Biochemist: Which surface does this 63-residue minibinder cover on the FAD:protein FMN transferase from Amnimonas aquatica?

The target sequence, possibly one domain of the protein, is: MGEGAGVDDLAATLESLGVRDYLVGVAGSLRSLGRRPDGRTWQLAIEQPDGSGRPAQLLDLPAGGAISTSGSYRNYFEADGVRYSHTIDPSTGRPITHRGVSVTVVSPDPADVTLADAWATALNVLGPERGLALAEARGIAAYFIERTDDGFRSRHSSAFEPFLKH

The starting binder is: MRIYIEANINGADVVVEATMDGESLRIEFEYEGASGRLLRARLDLVRRDDVLRVRASLEPVDR

Structural biologist: It covers an exposed strand edge, the neighbouring helix and a loop. The binder's first strand pairs with the target backbone at Asp21, Leu23, Gly25 and Ala27. Its fifth strand lies against the target helix bearing Asp9, Leu10, Thr13 and Leu17, and its second reaches the target's loop residue Pro37. All structures and binding outcomes here are computed predictions, not measurements. Each mutant is made from, and compared with, the best design so far, the baseline.

Biochemist: Does p.Gly11Trp give the binder better affinity than the baseline has?

Structural biologist: No, predicted affinity is poorer. Gly11, in a binder loop, only grazes the target's Pro37, whereas tryptophan packs against it. The extra contact doesn't pay, perhaps because the loop needs backbone angles that glycine adopts more easily.

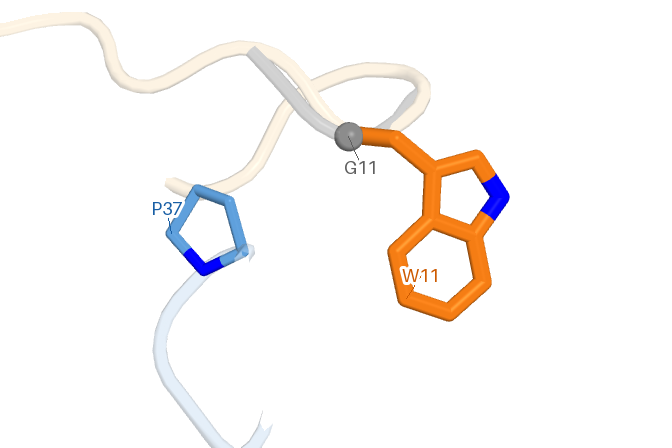
Binder mutation p.Gly11Trp beside target Pro37, with the old side chain gray, the new one orange and target residues blue. In every panel, a dashed line is a polar contact in that particular model; the discussion ignores those that don't recur across predictions.

Biochemist: Would p.Tyr31Pro make the binder better?

Structural biologist: Probably not; it looks far worse. Tyr31, in the binder's third strand, just brushes the target's Leu17, and the mutant cannot be placed reliably on the target. Proline removes both an aromatic ring and a backbone hydrogen-bond donor, so the binder's fold may suffer.

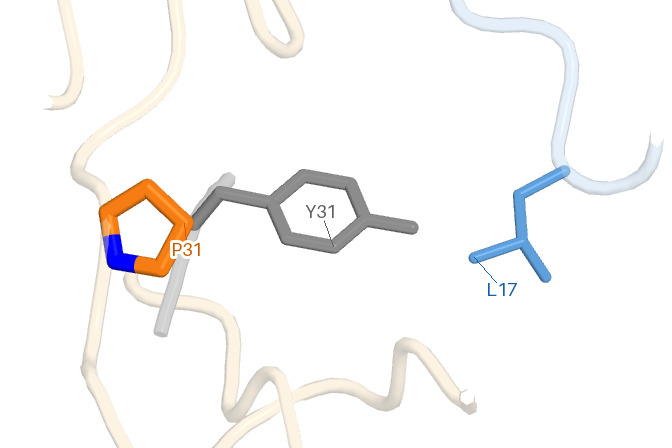
Binder mutation p.Tyr31Pro, with target Leu17.

Biochemist: What's the verdict on p.Tyr31Asp?

Structural biologist: Unfavourable, with much weaker predicted binding. Again, a slight contact with target Leu17 gives way to no dependable binding mode. Aspartate keeps the backbone donor, so the shared problem may be loss of the ring, or that both replacements suit strands poorly.

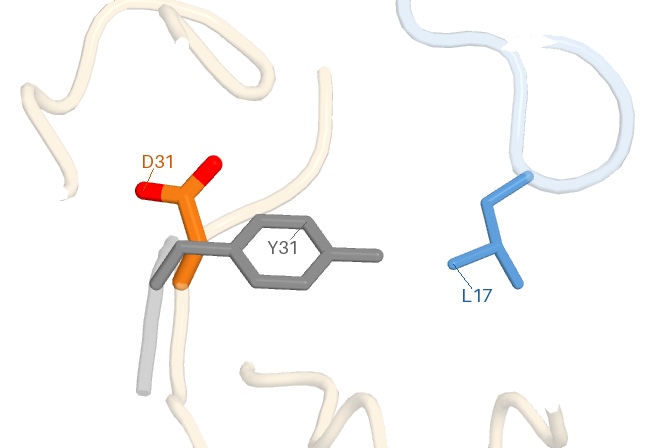
Binder mutation p.Tyr31Asp, with target Leu17.

Biochemist: Does p.Arg53Tyr give the target a stronger partner?

Structural biologist: No, a weaker one is predicted. At this position in the binder's fifth strand, both residues make only marginal contact with the target's Asp9. Losing a positive charge near that carboxylate could matter, but the contacts don't establish it.

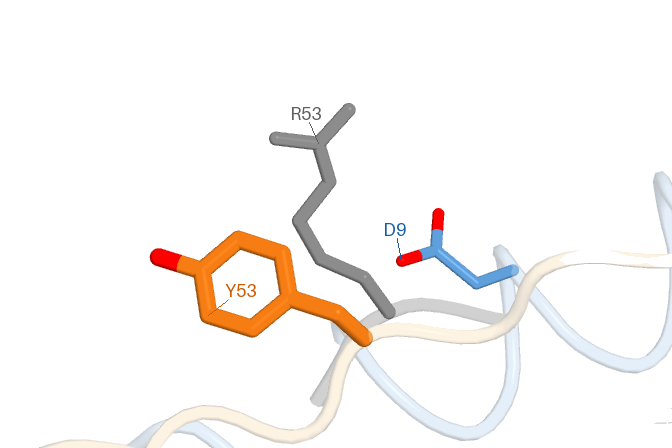
Binder mutation p.Arg53Tyr, with target Asp9.

Biochemist: How does p.Ala12Leu alter recognition of the target?

Structural biologist: Predicted recognition worsens. Leucine, like the alanine it replaces in the binder's second strand, scarcely reaches target Pro37. Elsewhere, binder Leu43 gains packing on target Thr13. Neither observation explains the decline.

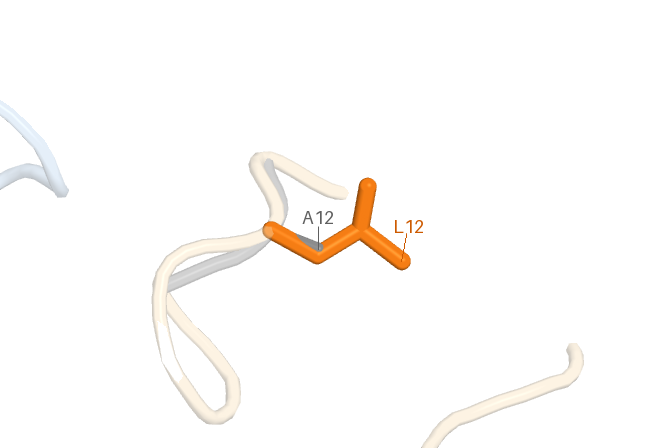
Binder mutation p.Ala12Leu, with no target residue close enough to be drawn.

Biochemist: Is p.Asn8Ser enhancing, neutral or detrimental for affinity?

Structural biologist: Neutral, as modelled. Asn8, in the binder's first strand, hydrogen-bonds to the backbone of target Arg35 and Arg36. The shorter serine loses those bonds and the packing on Arg36, but keeps backbone pairing with target Asp21 and packing on Asp21 and Pro37. Binder Arg53 also gains a salt bridge to target Asp9, which may compensate.

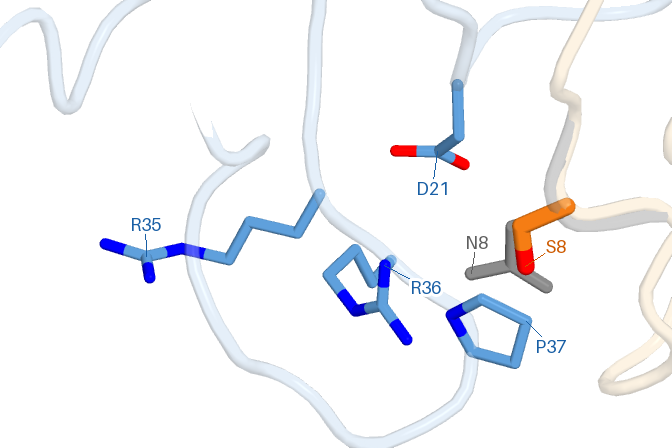
Binder mutation p.Asn8Ser, with target Asp21, Arg35, Arg36 and Pro37.

Biochemist: Do p.Gly11His and p.Leu43Val together give better affinity?

Structural biologist: No, predicted affinity is far poorer. In the baseline, the binder's Gly11 skims target Pro37, and its fourth-strand Leu43 skims target Leu10 and Thr13. The mutant has no trustworthy placement. A strained loop or altered internal packing could be responsible, but neither mutation is isolated.

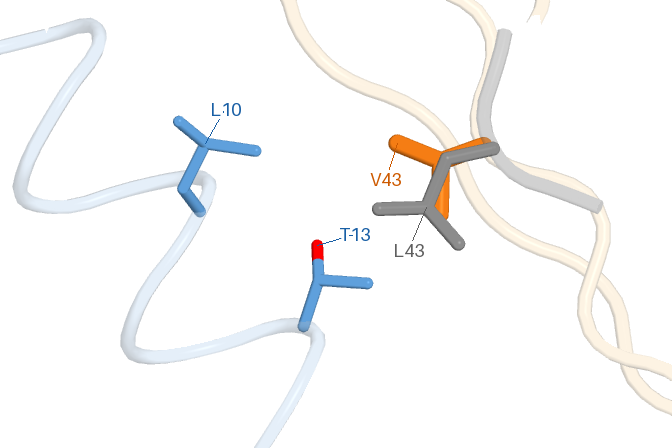
Binder mutation p.Leu43Val, with target Leu10 and Thr13.

Biochemist: Would p.Asp13Leu improve the binder?

Structural biologist: Probably, yes. Asp13, in the binder's second strand, packs on target Pro37; leucine keeps that contact and adds target Trp42. Those two rings offer a largely nonpolar surface, which presumably suits a hydrocarbon side chain better than a carboxylate that prefers water. This mutant becomes the baseline.

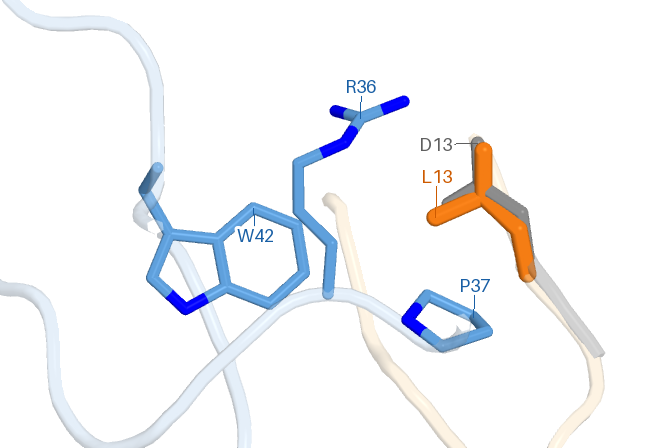
Binder mutation p.Asp13Leu, with target Arg36, Pro37 and Trp42.

Biochemist: And the verdict on p.Val54Ser?

Structural biologist: Favourable: predicted binding improves. Val54, in the binder's fifth strand, packs on target Asp9, Leu10 and Thr13, and its backbone hydrogen-bonds to Asp9. Serine retains packing only on Thr13, but bonds to both Asp9 and Thr13 through its backbone and its side chain. A small hydroxyl seems to suit this polar spot on the helix. Ser54 joins Leu13 in the baseline.

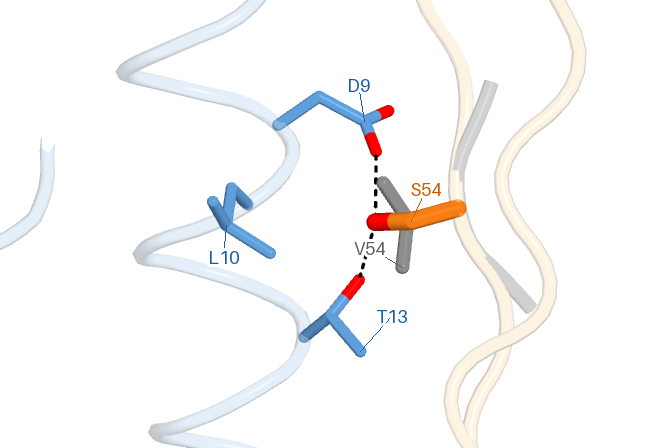
Binder mutation p.Val54Ser, with target Asp9, Leu10 and Thr13.

Biochemist: Do p.Glu6Gln and p.Ala7Leu together make a stronger partner?

Structural biologist: No, an equivalent one is predicted. Both lie in the binder's first strand. Gln6 loses glutamate's salt bridge to target Arg36, keeps the backbone pairing with Leu23 and packing on Trp42, and adds packing on Leu23. Leu7 packs on target Leu14, Val19 and Tyr22, where alanine made only glancing contacts, and binder Leu43 also reaches Leu14. Gains and losses might cancel, or each might matter little.

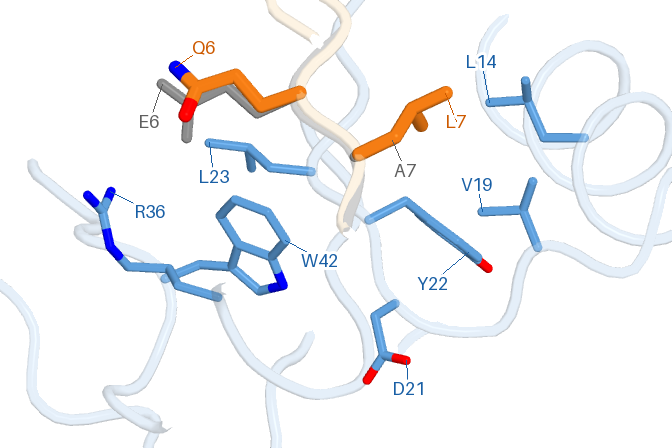
Binder mutations p.Glu6Gln and p.Ala7Leu, with target residues including Leu14, Val19, Tyr22, Arg36 and Trp42.

Biochemist: How do p.Tyr4Arg and p.Ala12Gln together affect recognition?

Structural biologist: Predicted recognition improves. In the binder's first strand, Arg4 packs on target Leu23 and pairs with the Gly25 backbone, just as tyrosine does. Binder Gln12 stays at the fringe of target Pro37, while binder Ile5 gains packing on target Leu14. These contacts offer no clear explanation, and neither mutation can be credited alone. Both enter the baseline.

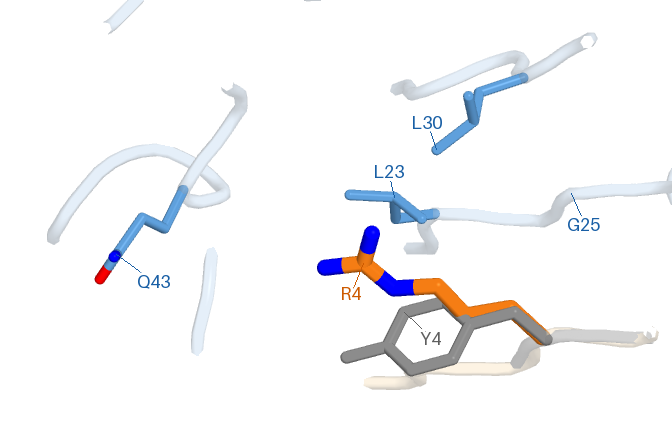
Binder mutation p.Tyr4Arg, with target Leu23, Gly25, Leu30 and Gln43.

Biochemist: How would you classify p.Leu13Trp?

Structural biologist: Strongly detrimental, by prediction. Tryptophan keeps leucine's contacts with target Pro37 and Trp42 and spreads onto Asp21 and Arg36. Binder Glu6 gains packing on target Leu23, but binder Asn8 loses its packing on Asp21 and its bonds to the target's Arg35 and Arg36 backbone. Since p.Asn8Ser loses those bonds without apparent cost, I suspect broader crowding by the bulky ring.

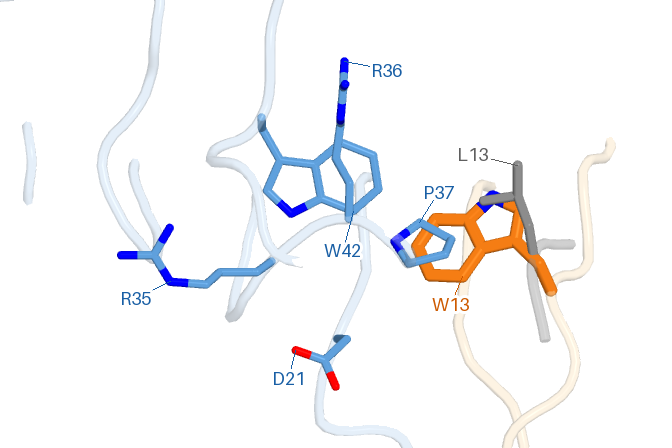
Binder mutation p.Leu13Trp, with target Asp21, Arg35, Arg36, Pro37 and Trp42.

Biochemist: Does p.Glu6Gln alone give better affinity?

Structural biologist: No, predicted affinity is about equal. Glutamine preserves the backbone pairing with target Leu23 and packing on Trp42. The salt bridge to target Arg36 goes, as does binder Ile5's contact with target Leu14. That bridge appears dispensable, perhaps because water competes for both charges.

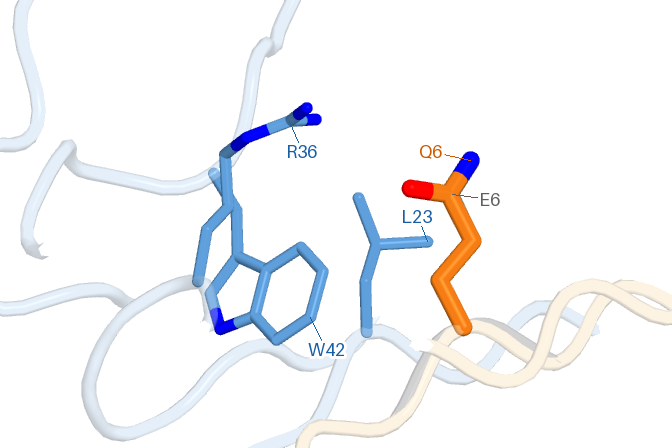
Binder mutation p.Glu6Gln, with target Leu23, Arg36 and Trp42.

Biochemist: Would combining p.Glu6Gln with p.Leu13Trp help?

Structural biologist: Probably not; it looks far worse. Binder Gln6 lacks the bridge to target Arg36, and binder Trp13 again extends onto target Asp21 and Arg36. Binder Asn8 trades packing on Asp21 for a hydrogen bond and loses its bond to target Arg35, among other shifts. The single mutants point to tryptophan as the likely cause.

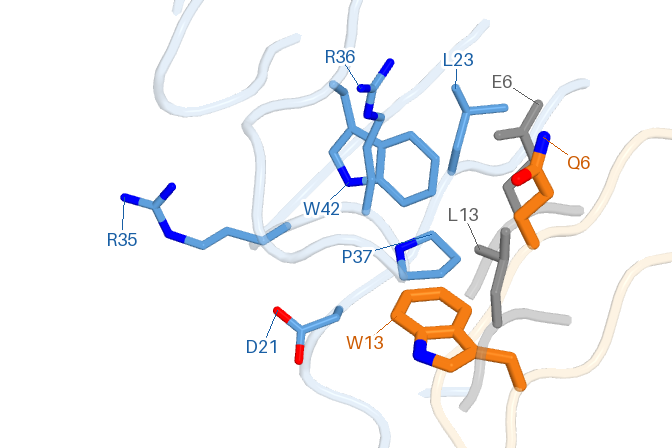
Binder mutations p.Glu6Gln and p.Leu13Trp, with target Asp21, Leu23, Arg35, Arg36, Pro37 and Trp42.

Biochemist: What's the verdict on p.Asp50Asn?

Structural biologist: Neutral, with predicted binding essentially unchanged. Either residue in this binder loop has only a faint contact with target Gly2, so the charge probably contributes little.

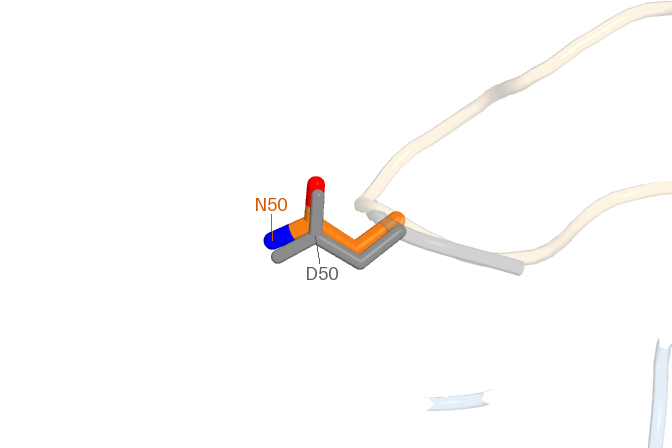
Binder mutation p.Asp50Asn, with no target residue near enough to be drawn.

Biochemist: With Arg4 and Gln12 now in the binder, do p.Glu6Gln and p.Ala7Leu give a stronger partner?

Structural biologist: No, the prediction is again an equivalent one. Gln6 gives up the bridge to target Arg36, while Leu7 packs on target Leu14, Val19 and Tyr22. Binder Leu43 gains contact with Leu14 as binder Ile5 loses it, so some packing is simply redistributed.

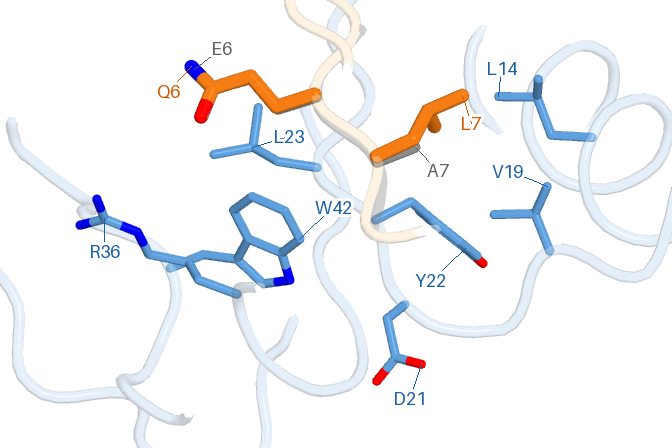
Binder mutations p.Glu6Gln and p.Ala7Leu, with target residues including Leu14, Val19, Tyr22, Leu23 and Arg36.

Biochemist: How do p.Asp50Glu and p.Ser54Gln together change recognition?

Structural biologist: Predicted recognition worsens sharply. Binder Glu50 remains peripheral, near target Gly2. Gln54 still hydrogen-bonds to target Thr13 and the Asp9 backbone, and packs on Asp9 and Leu10, but the bonds from serine's backbone are gone. Binder Ala56 loses target Leu17, while binder Leu43 gains Thr13. The longer glutamine may push the strand off the helix, though the two mutations aren't separated.

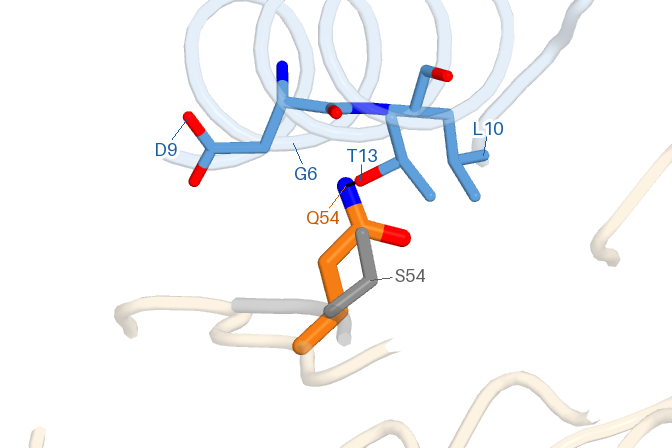
Binder mutation p.Ser54Gln, with target Gly6, Asp9, Leu10 and Thr13.

Biochemist: Is p.Ala7Leu alone enhancing, neutral or detrimental?

Structural biologist: Neutral, in the prediction. Leucine turns alanine's light contacts into packing on target Leu14 and Val19. Again binder Leu43 gains Leu14 while binder Ile5 loses it. This nonpolar patch seems to accommodate leucine without rewarding it.

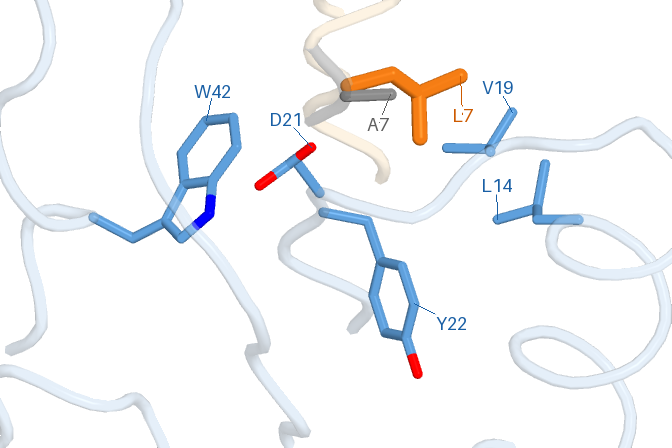
Binder mutation p.Ala7Leu, with target Leu14, Val19, Asp21, Tyr22 and Trp42.

Biochemist: Which design is best overall?

Structural biologist: The one carrying p.Tyr4Arg, p.Ala12Gln, p.Asp13Leu and p.Val54Ser. It is predicted to bind far better than the starting design, with a confidently modelled interface.

Its sequence is: MRIRIEANINGQLVVVEATMDGESLRIEFEYEGASGRLLRARLDLVRRDDVLRSRASLEPVDR

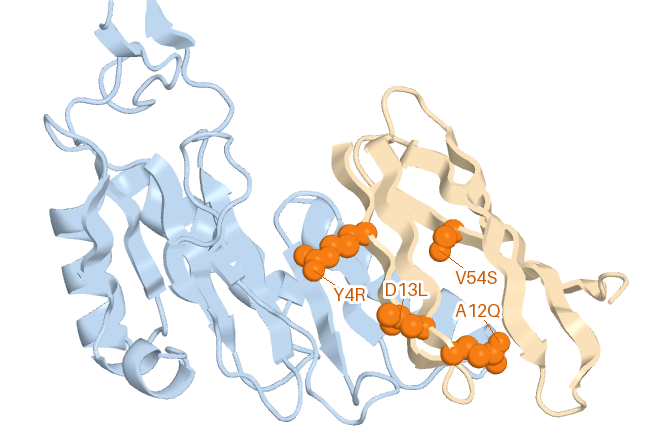
The whole final complex, with the target pale blue, the binder pale orange and side chains that differ from the start as orange spheres.

Biochemist: So what does this target want from a binder?

Structural biologist: The predictions favour a strand paired along the target's exposed edge, through the backbone of binder positions 2, 4, 6 and 8. Nonpolar side chains support it: binder Met1, Ile3 and Leu52 cover target Val26, binder Ile5 meets Leu10 and Leu14, binder Ile9 meets Val19, and binder Ala56 and Leu58 meet Leu17.

They also favour a medium-sized hydrophobic residue, leucine, at binder position 13 against target Pro37 and Trp42, and a small hydrogen-bonding one, serine, at position 54 against target Asp9 and Thr13. Binder Arg4 and Gln12 are supported only as a pair. The binder tolerates Gln6, Leu7, Ser8 or Asn50 without predicted gain.

The predictions favour keeping the binder's Gly11, Tyr31 and Arg53, however slight their contacts. They argue against leucine at binder position 12, tryptophan at 13 and, less certainly, a long side chain at 54, since added bulk can create contacts while weakening predicted binding.